The starting design is an antibody Fv modelled against a TIR domain-containing protein from Micromonospora.

Target sequence: MNAFVSYSRRDNPLGRLAEIEALLSRIDTIYIDDLHHPLDVDRHVAVIAALDAADAFIAVASPHYPQTPWTRYEVKEAARRGLPLLLLTETDAIRSARYDELLPSCDRDSLTPQATIATA

Starting design: VH: QVQLVQSGAEVKKPGASVKVSCKASGYTYTNNLMHWVRQAPGQGLEWMGYINTNLDETEYNQKFKDRVTMTRDTSTSTVYMELSSLRSEDTAVYYCARPSGLSRTIKYWGQGTLVTVSS VL: DVVMTQSPLSLPVTLGQPASISCRSSQSLVNVFGTNNLHWFQQRPGQSPRRLIYKVSNRSSGVPDRFSGSGSGTDFTLKISRVEAEDVGVYYCSQRVQQKYTFGGGTKVEIK

Predicted complex (target, then binder):
């Protein structure tokens, strides 16, 4: 499984990202942009290439996650690609989640379908 | 089991339109995309586009973008592909296909719908 | 756009013998995860395609272990270790970039 890891930079300095990488070590391959993005590649290009290739989207729960334009962009692009959503909680647990849990007021109507991922 | 059941064969004249349905059923771990792929007689597979059934958003192969429309009816779990301004070269079997959620690769295929375009 | 080229286009095979099908992409298919979104589909006569192998080497459920896939970058191979009568049909490689699929031209496997 290849997973794209989405996080707020305000809440997740490089030391915390290294911890998150270790917590997710059972996943075959993960993409954390501040740790893994290729040099000399535009970040929008790298993020879109990673979202395109990913099997799952992992959102790191943190206070500023829903508030930044960048995480909102990543959530929207992941939902457009039909990526399964996993939430890394504040207690370092991983669970399934719906996209409307990440962006409840502004984009809720466009993100509802992830709740049906396992059943029709 | 995931099942994709398509509407029956159609015969059309050049210049007409055809609308093919694909009804999804069963429980699975799938993403929200439905692809359409066609196959002309004796030819290979040609990707036409997809619809994201949850966002009601589409992406079309540029070859078809001016003539194809994909829509959904969530109340019946049905997706439609409409191809307008038909030509004889549009004679093909049209498949709906859905990726699995874990690998994001097409796994489930409908039975196909033969569309014949002849004068 | 990525072009997928298969060879051979026609592959007559004796029952019980191995078969090998080549697929070449016009661009490297290696993604940022170091993996390749290269897939194989089988279409038996008169049937819909079925997924055979996904992401180079992963067999779909119900696919016999006589089927194997390998390769990386631009060169990929599907092997059938011992062809059986039910293996007759057309085999397609495919790649996926940004949810857009491109198929190879197909390889028709026949029993001679």
């Amino acid at each position: 499984m290849n997973a794209f890891v989405s996080y707020s930079r305000r809440d997740n300095p490089l030391g915390r990202l290294a911890e998150i990488e270790a917590l997710l070590s059972r996943i075959d391959t993960i993409y954390i942009d501040d740790l893994h993005h290729p040099l000399d590649v535009d970040r929008h290009v790298a993020v879109i290439a990673a979202l395109d290739a990913a099997d799952a989207f992992i959102a790191v729960a943190s206070p500023h996650y829903p508030q930044t334009p960048w995480t909102r962009y990543e959530v929207k692009e992941a939902a457009r690609r039909g990526l399964p959503l996993l939430l890394l909680t504040e207690t370092d647990a991983i669970r399934s989640a719906r996209y409307d849990e990440l962006l409840p007021s502004c984009d809720r109507d466009s993100l509802t379908p992830q709740a049906t991922i396992a059943t029709a | 089991q995931v099942q994709l059941v398509q509407s029956g064969a159609e015969v059309k004249k050049p210049g007409a339109s055809v609308k093919v349905s694909c009804k999804a059923s069963g429980y699975t771990y799938t993403n929200n995309l439905m692809h359409w792929v066609r196959q002309a007689p004796g030819q290979g597979l040609e990707w036409m586009g997809y619809i994201n059934t949850n966002l009601d958003e589409t992406e079309y192969n540029q070859k078809f973008k001016d003539r194809v429309t994909m829509t959904r009816d969530t109340s019946t779990s049905t997706v439609y592909m409409e191809l307008s301004s038909l030509r004889s070269e549009d004679t093909a079997v049209y498949y709906c296909a859905r990726p699995s959620g874990l690998s994001r690769t097409i796994k489930y295929w409908g039975q196909g719908t033969l569309v014949t375009v002849s004068s | 756009d990525v072009v997928m080229t298969q060879s051979p286009l026609s592959l007559p095979v004796t029952l019980g013998q191995p078969a090998s099908i080549s697929c070449r992409s016009s661009q490297s298919l290696v993604n940022v995860f170091g993996t390749n979104n290269l897939h194989w589909f089988q279409q038996r006569p008169g049937q819909s395609p079925r997924r055979l192998i996904y992401k180079v080497s992963n067999r779909s459920s119900g696919v016999p272990d006589r089927f194997s896939g390998s390769g990386s970058g631009t060169d990929f191979t599907l092997k059938i270790s011992r062809v059986e009568a039910e293996d007759v049909g057309v085999y397609y490689c495919s790649q996926r970039v940004q949810q857009k699929y491109t198929f190879g031209g197909g390889t028709k496997v026949e029993i001679k």

Numbering runs sequentially along each chain; binder residues are marked VH or VL, and unmarked residues are the target's. From CDR-L1, VL Phe33 lies against strand residues Asn2, Ala3 and Thr29 to Tyr31, together with Ala50, Ala53 and Ala54. VL Lys55 pairs with Asp55, while VH Arg104 and VL Arg96 hydrogen-bond to the backbone around Asp52. CDR-H2 meets the helix bearing Ala79 and Arg80. All structures, and every gain, loss or tie described here, are computed rather than measured.

The first variant changes VH asparagine 52 to tyrosine and VL lysine 55 to tyrosine, which the model predicts greatly decreases binding. No reliable pose emerges. The original residues hold the backbone of Ala79 and Arg80 and the charge of Asp55, respectively, and bulky neutral rings may replace neither well.

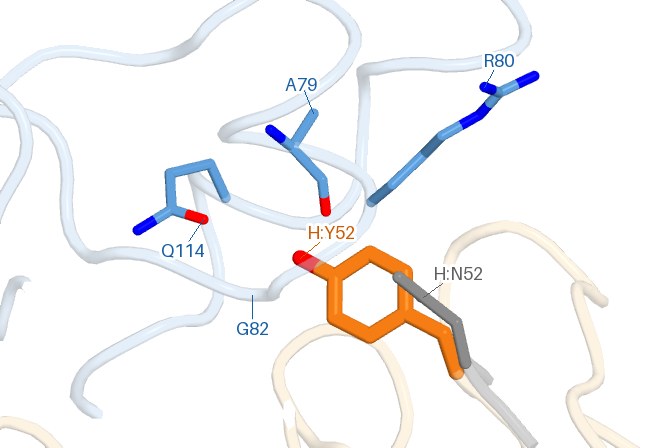
VH asparagine 52 to tyrosine, overlaid on the earlier pose near Ala79, Arg80 and Gly82, with the old side chain gray, the new orange and target residues blue. Here and below, any dashes link polar atoms that lie close in one sampled model; some don't hold up in repeat predictions, and the text doesn't count them.

Following VH leucine 102 to valine and VL arginine 96 to glycine, the target is expected to be bound far worse than by the working design. The pose is uncertain. VH Leu102 only grazes Asp55, so losing the arginine's hydrogen bond to the Asp52 backbone is the likelier cause.

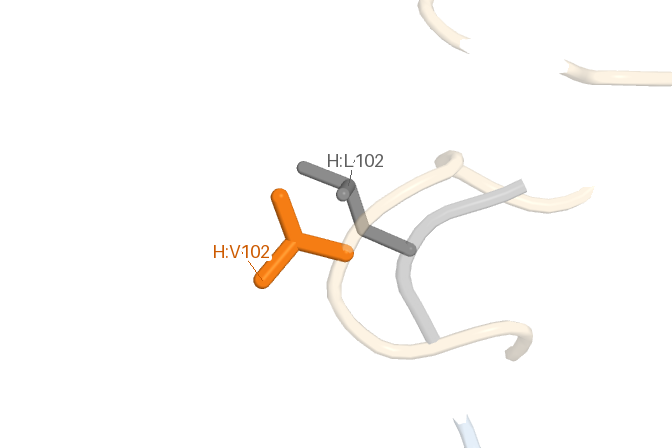
VH leucine 102 to valine, with no target residue near enough to draw.

Introduced together, VH asparagine 32 to phenylalanine and VH arginine 104 to tyrosine are a large predicted setback. The model cannot place this variant with confidence. VH Asn32 is peripheral, but VH Arg104 bonds to the backbone of Leu51 and Ala54, which a rigid ring may be unable to do.

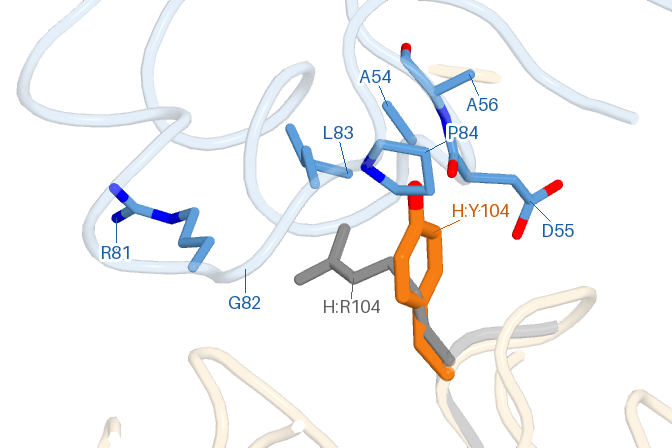
VH arginine 104 to tyrosine, overlaid on the earlier pose near Ala54, Asp55 and Leu83.

Changing VH threonine 28 to serine, VH leucine 102 to histidine and VL arginine 96 to asparagine should, by prediction, make the binder stick less tightly. No dependable pose results. Asparagine can donate hydrogen bonds but may be too short to reach Asp52, although the companion edits could also contribute.

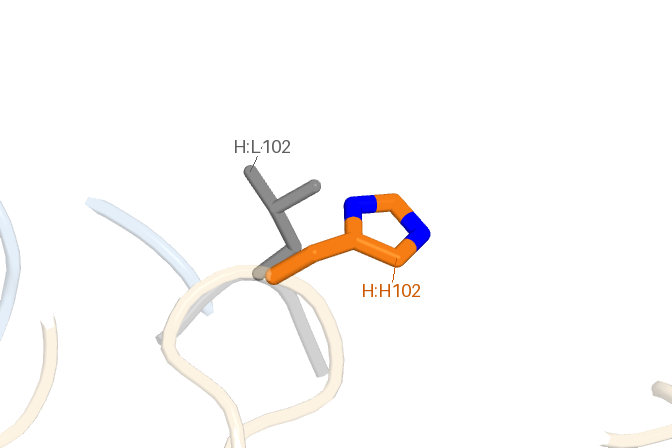
VH leucine 102 to histidine, overlaid on the earlier pose with no target residue in range.

According to the model, VL arginine 96 to serine with VL valine 97 to methionine sharply decreases binding. The placement is again unresolved. VL Val97 has no lasting target contact, so suspicion returns to the loss of the long, positively charged arginine.

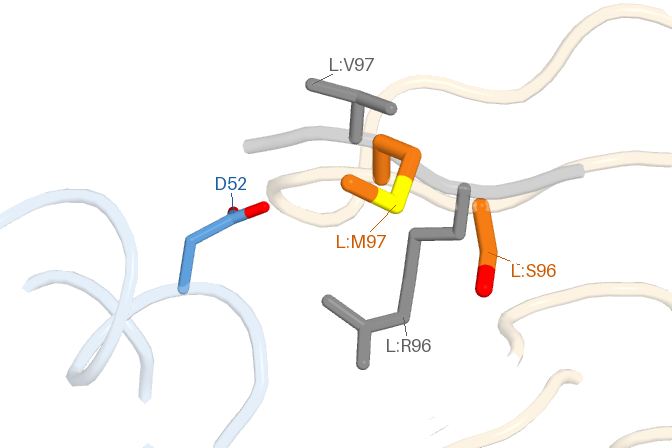
VL arginine 96 to serine and valine 97 to methionine, overlaid on the earlier pose beside Asp52.

After VH threonine 28 to isoleucine and VH leucine 33 to phenylalanine, predicted binding is far worse than that of the working design. There is no trustworthy pose, and the original contacts explain little: VH Thr28 binds Ala118 through its backbone, and VH Leu33 merely brushes Arg80 and Arg81.

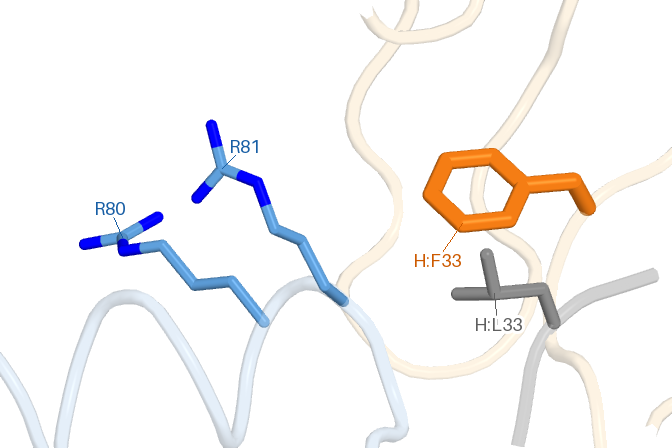
VH leucine 33 to phenylalanine, near Arg80 and Arg81.

The pairing of VH leucine 55 to valine and VL phenylalanine 33 to arginine is a major computed setback, with no settled pose. Valine may fall short of the leucine's packing on Ala79, Arg80 and Leu111, while arginine probably brings an unwelcome charge to the alanine-rich patch beneath the ring.

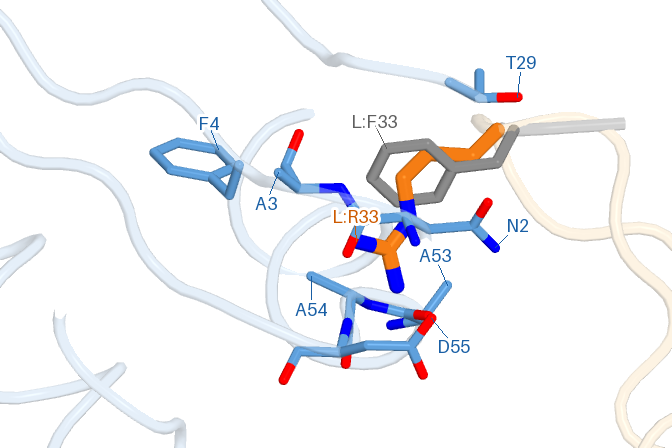
VL phenylalanine 33 to arginine, overlaid on the earlier pose near Asn2, Ala3, Thr29 and Ala53.

Editing VH serine 100 to glycine and VH glycine 101 to glutamate makes the modelled binder stick more tightly. Neither new residue holds a steady contact, so the benefit may come indirectly from the shape of CDR-H3. The pose shifts, with VL Val32 gaining Ala49 and VH Tyr29 leaving Ile117. This variant becomes the working design.

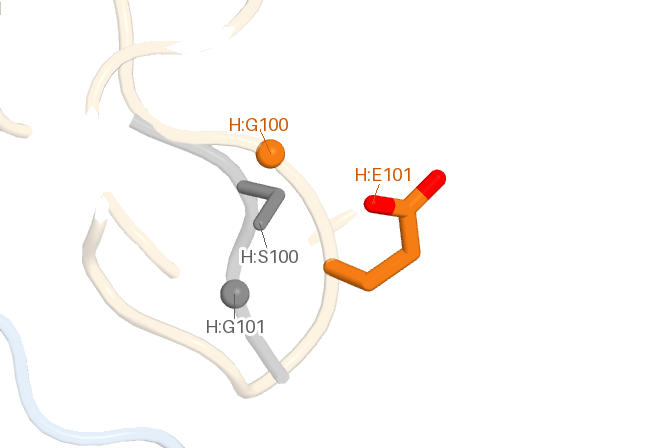
VH serine 100 to glycine and glycine 101 to glutamate, with the old binder overlaid on the new pose and no target residue in range.

In the model, VH leucine 102 to phenylalanine with VH arginine 104 to methionine increases binding. Where leucine made glancing contact, the ring rests on Pro84, Leu86 and Ser96. Methionine gives up the arginine's backbone partners but fits against Asp55, Gly82 and Leu83, bonding to Asp55 through its own backbone. Both plausibly bury nonpolar surface. As the pose shifts, VL Asn37 and VL Arg96 gain hydrogen bonds to the target backbone. Both edits are carried forward.

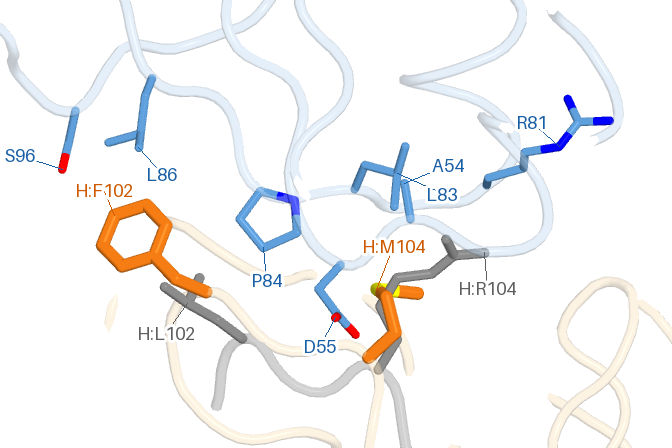
VH leucine 102 to phenylalanine and arginine 104 to methionine, near Asp55, Leu83, Pro84 and Leu86.

Following VH asparagine 54 to leucine, VL phenylalanine 33 to tyrosine and VL glutamine 98 to arginine, the target is predicted to be bound better than by the working design. The leucine reaches Tyr99, where asparagine had no stable partner. The tyrosine keeps the ring's packing and adds a hydrogen bond to the Ala50 backbone, and the arginine adds a salt bridge to the existing Asp52 contact. VH Asn32 also settles against Gly82. Any of these may help, and all three edits join the working design.

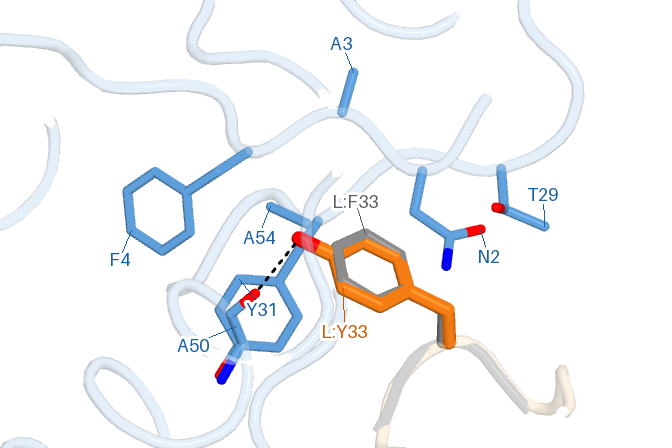
VL phenylalanine 33 to tyrosine, among Asn2, Thr29, Tyr31 and Ala50.

Introduced into this binder, VH aspartate 56 to glycine and VH threonine 58 to serine are roughly neutral for predicted binding. Neither CDR-H2 position engages the target steadily before or after, which probably explains the tolerance. The working design is unchanged.

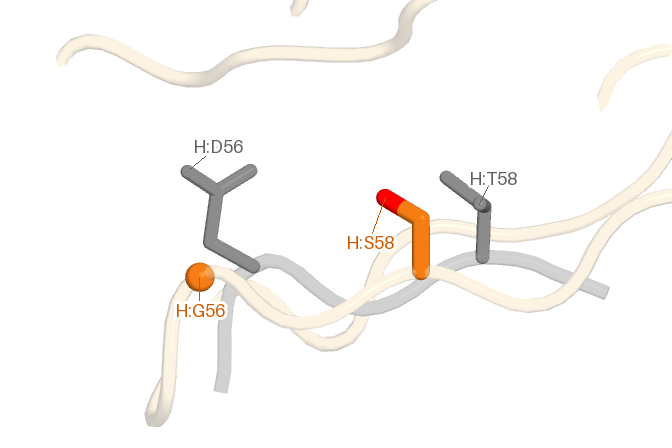
VH aspartate 56 to glycine and threonine 58 to serine, with no target residue nearby.

Changing VH asparagine 52 to histidine and VH phenylalanine 102 to methionine is expected to loosen the binder's grip. Histidine keeps the backbone bond to Ala79 but only leans on Arg80, and methionine covers Pro84 and Leu86 without Ser96. VH Leu54 loses Tyr99 and VH Leu55 loses Ala79, suggesting that the larger residue unseats CDR-H2.

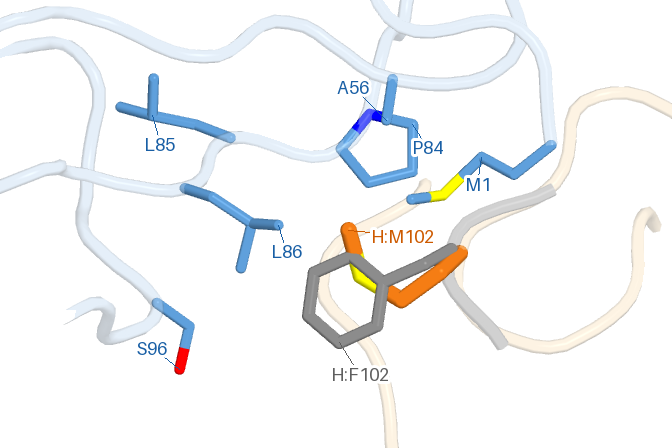
VH phenylalanine 102 to methionine, near Pro84, Leu86 and Ser96.

According to the model, VH asparagine 52 to lysine with VH threonine 105 to valine greatly decreases binding. Lysine retains the Arg80 backbone bond but not that to Ala79, and lies against Arg80 and Arg81, where like charges may repel. CDR-H1 loses Gly82, and VH Leu54 trades Tyr99 for Gln114. VH position 105 only skims Asp55 either way.

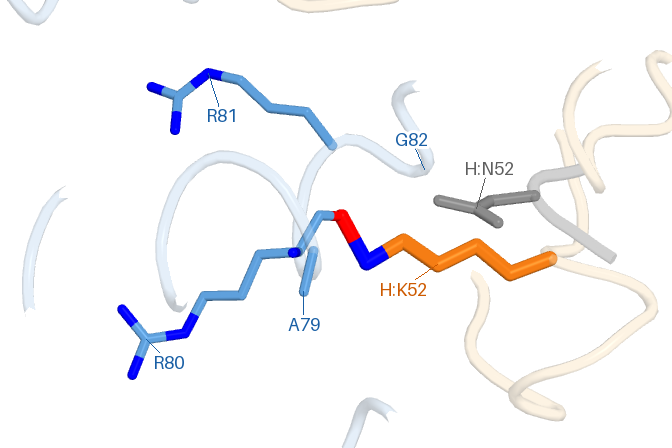
VH asparagine 52 to lysine, beside Ala79, Arg80 and Arg81.

After VH methionine 104 to arginine and VL valine 32 to serine, computed binding falls far below that of the working design. Arginine regains its bonds to the Leu51, Asp52 and Ala54 backbone, and serine exchanges packing on Tyr31 and Ala50 for a bond to the Ala49 backbone. The pose shifts, parting VH Phe102 from Ser96 and VL Tyr33 from Ile30. The added hydrogen bonds apparently do not repay the lost packing.

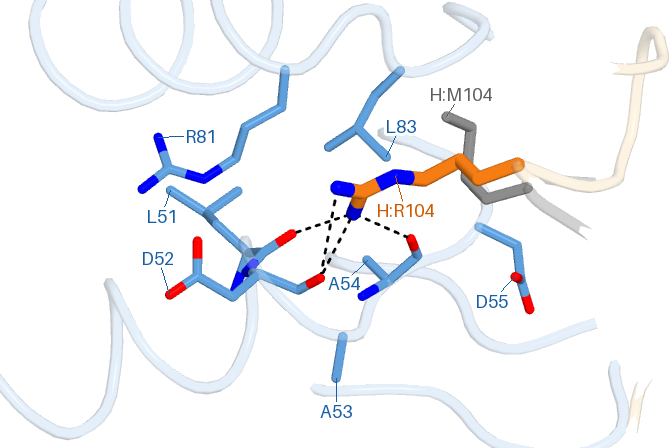
VH methionine 104 to arginine, near Leu51, Asp52, Ala54 and Asp55.

Together, VH asparagine 52 to tryptophan and VH serine 103 to arginine are a severe predicted setback. No credible pose is found. Tryptophan is probably too bulky where asparagine meets the helix backbone, although arginine, replacing a serine that hardly touches Asp55 and Pro84, may also interfere.

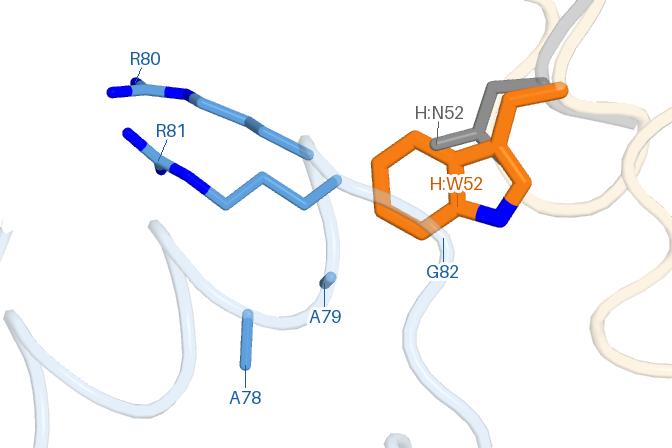
VH asparagine 52 to tryptophan, overlaid on the earlier pose near Ala79, Arg80 and Arg81.

Editing VL tyrosine 33 to phenylalanine and VL arginine 96 to lysine makes the binder stick less tightly in the prediction. The ring packs as before but loses its bond to Ala50. Lysine keeps the charge yet scarcely reaches Asp55, whereas arginine forms a salt bridge there and bonds to the Asp52 and Ala54 backbone, presumably through its broad guanidinium group. In the shifted pose, VH Met104 also loses its bond to Asp55, and new packing by VH Leu33 and VH Phe102 does not compensate.

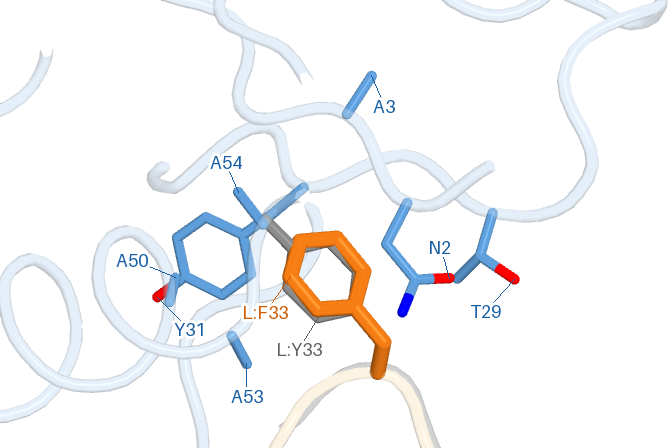
VL tyrosine 33 to phenylalanine, near Tyr31, Ala50 and Ala53.

The model predicts that VH methionine 104 to tyrosine with VH threonine 105 to tyrosine strongly decreases binding. The first ring loses methionine's bond to Asp55 but bonds to the Arg81 backbone, and the second turns a faint Asp55 contact into packing and a hydrogen bond. However, VH Phe102 leaves Pro84, VH Asn32 leaves Gly82 and VL Val32 leaves Tyr31, so the added bulk may disturb the surrounding fit.

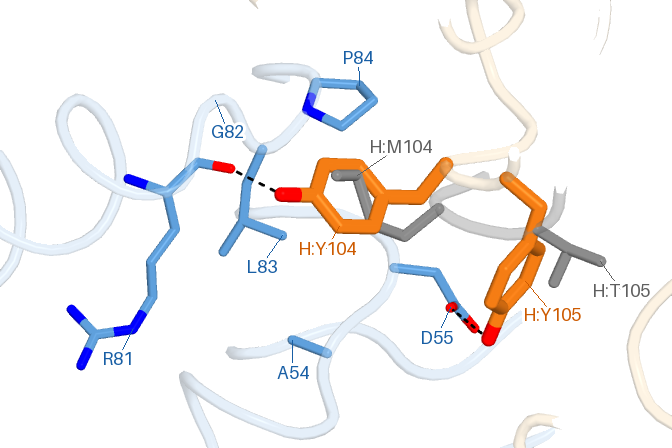
VH methionine 104 and threonine 105, each to tyrosine, near Asp55, Arg81 and Pro84.

The best design overall carries VH Leu54, Gly100, Glu101, Phe102 and Met104 with VL Tyr33 and Arg98. It is predicted to bind far better than the start, through a confidently modelled interface.

Final design: VH: QVQLVQSGAEVKKPGASVKVSCKASGYTYTNNLMHWVRQAPGQGLEWMGYINTLLDETEYNQKFKDRVTMTRDTSTSTVYMELSSLRSEDTAVYYCARPGEFSMTIKYWGQGTLVTVSS VL: DVVMTQSPLSLPVTLGQPASISCRSSQSLVNVYGTNNLHWFQQRPGQSPRRLIYKVSNRSSGVPDRFSGSGSGTDFTLKISRVEAEDVGVYYCSQRVRQKYTFGGGTKVEIK

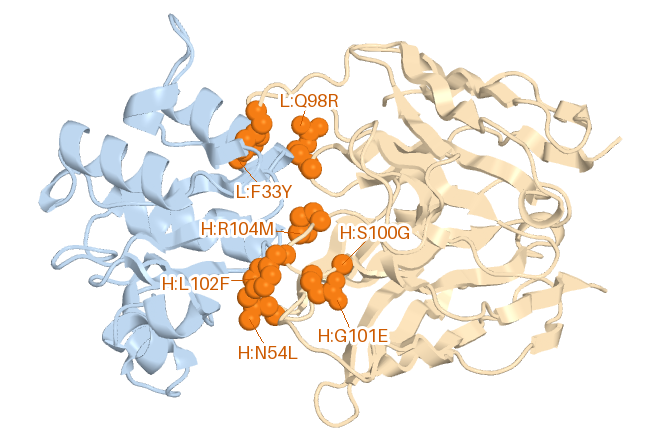
The whole final complex, with the target pale blue, the binder pale orange and side chains that differ from the start as orange spheres.

For this target, the predictions favor nonpolar packing on either side of an acidic center, with the caveat that no edit is tested alone. An aromatic ring at VL 33, preferably tyrosine, covers the patch from Tyr31 to Ala50, supported by valine at VL 32. Phenylalanine at VH 102 and flexible methionine at VH 104 suit the surface around Leu83, Pro84 and Leu86, best realized with glycine and glutamate at VH 100 and 101. Asp52 and Asp55 call for positive partners: arginine at VL 96 and 98, and lysine at VL 55. At Ala79 and Arg80, a compact asparagine at VH 52 binds the backbone while leucines at VH 54 and 55 pack nearby. The predictions disfavor larger residues at VH 52, replacing VL Arg96 even with lysine, tyrosine at VH 104, charge at VL 33, and new hydrogen bonds that come at the expense of established packing.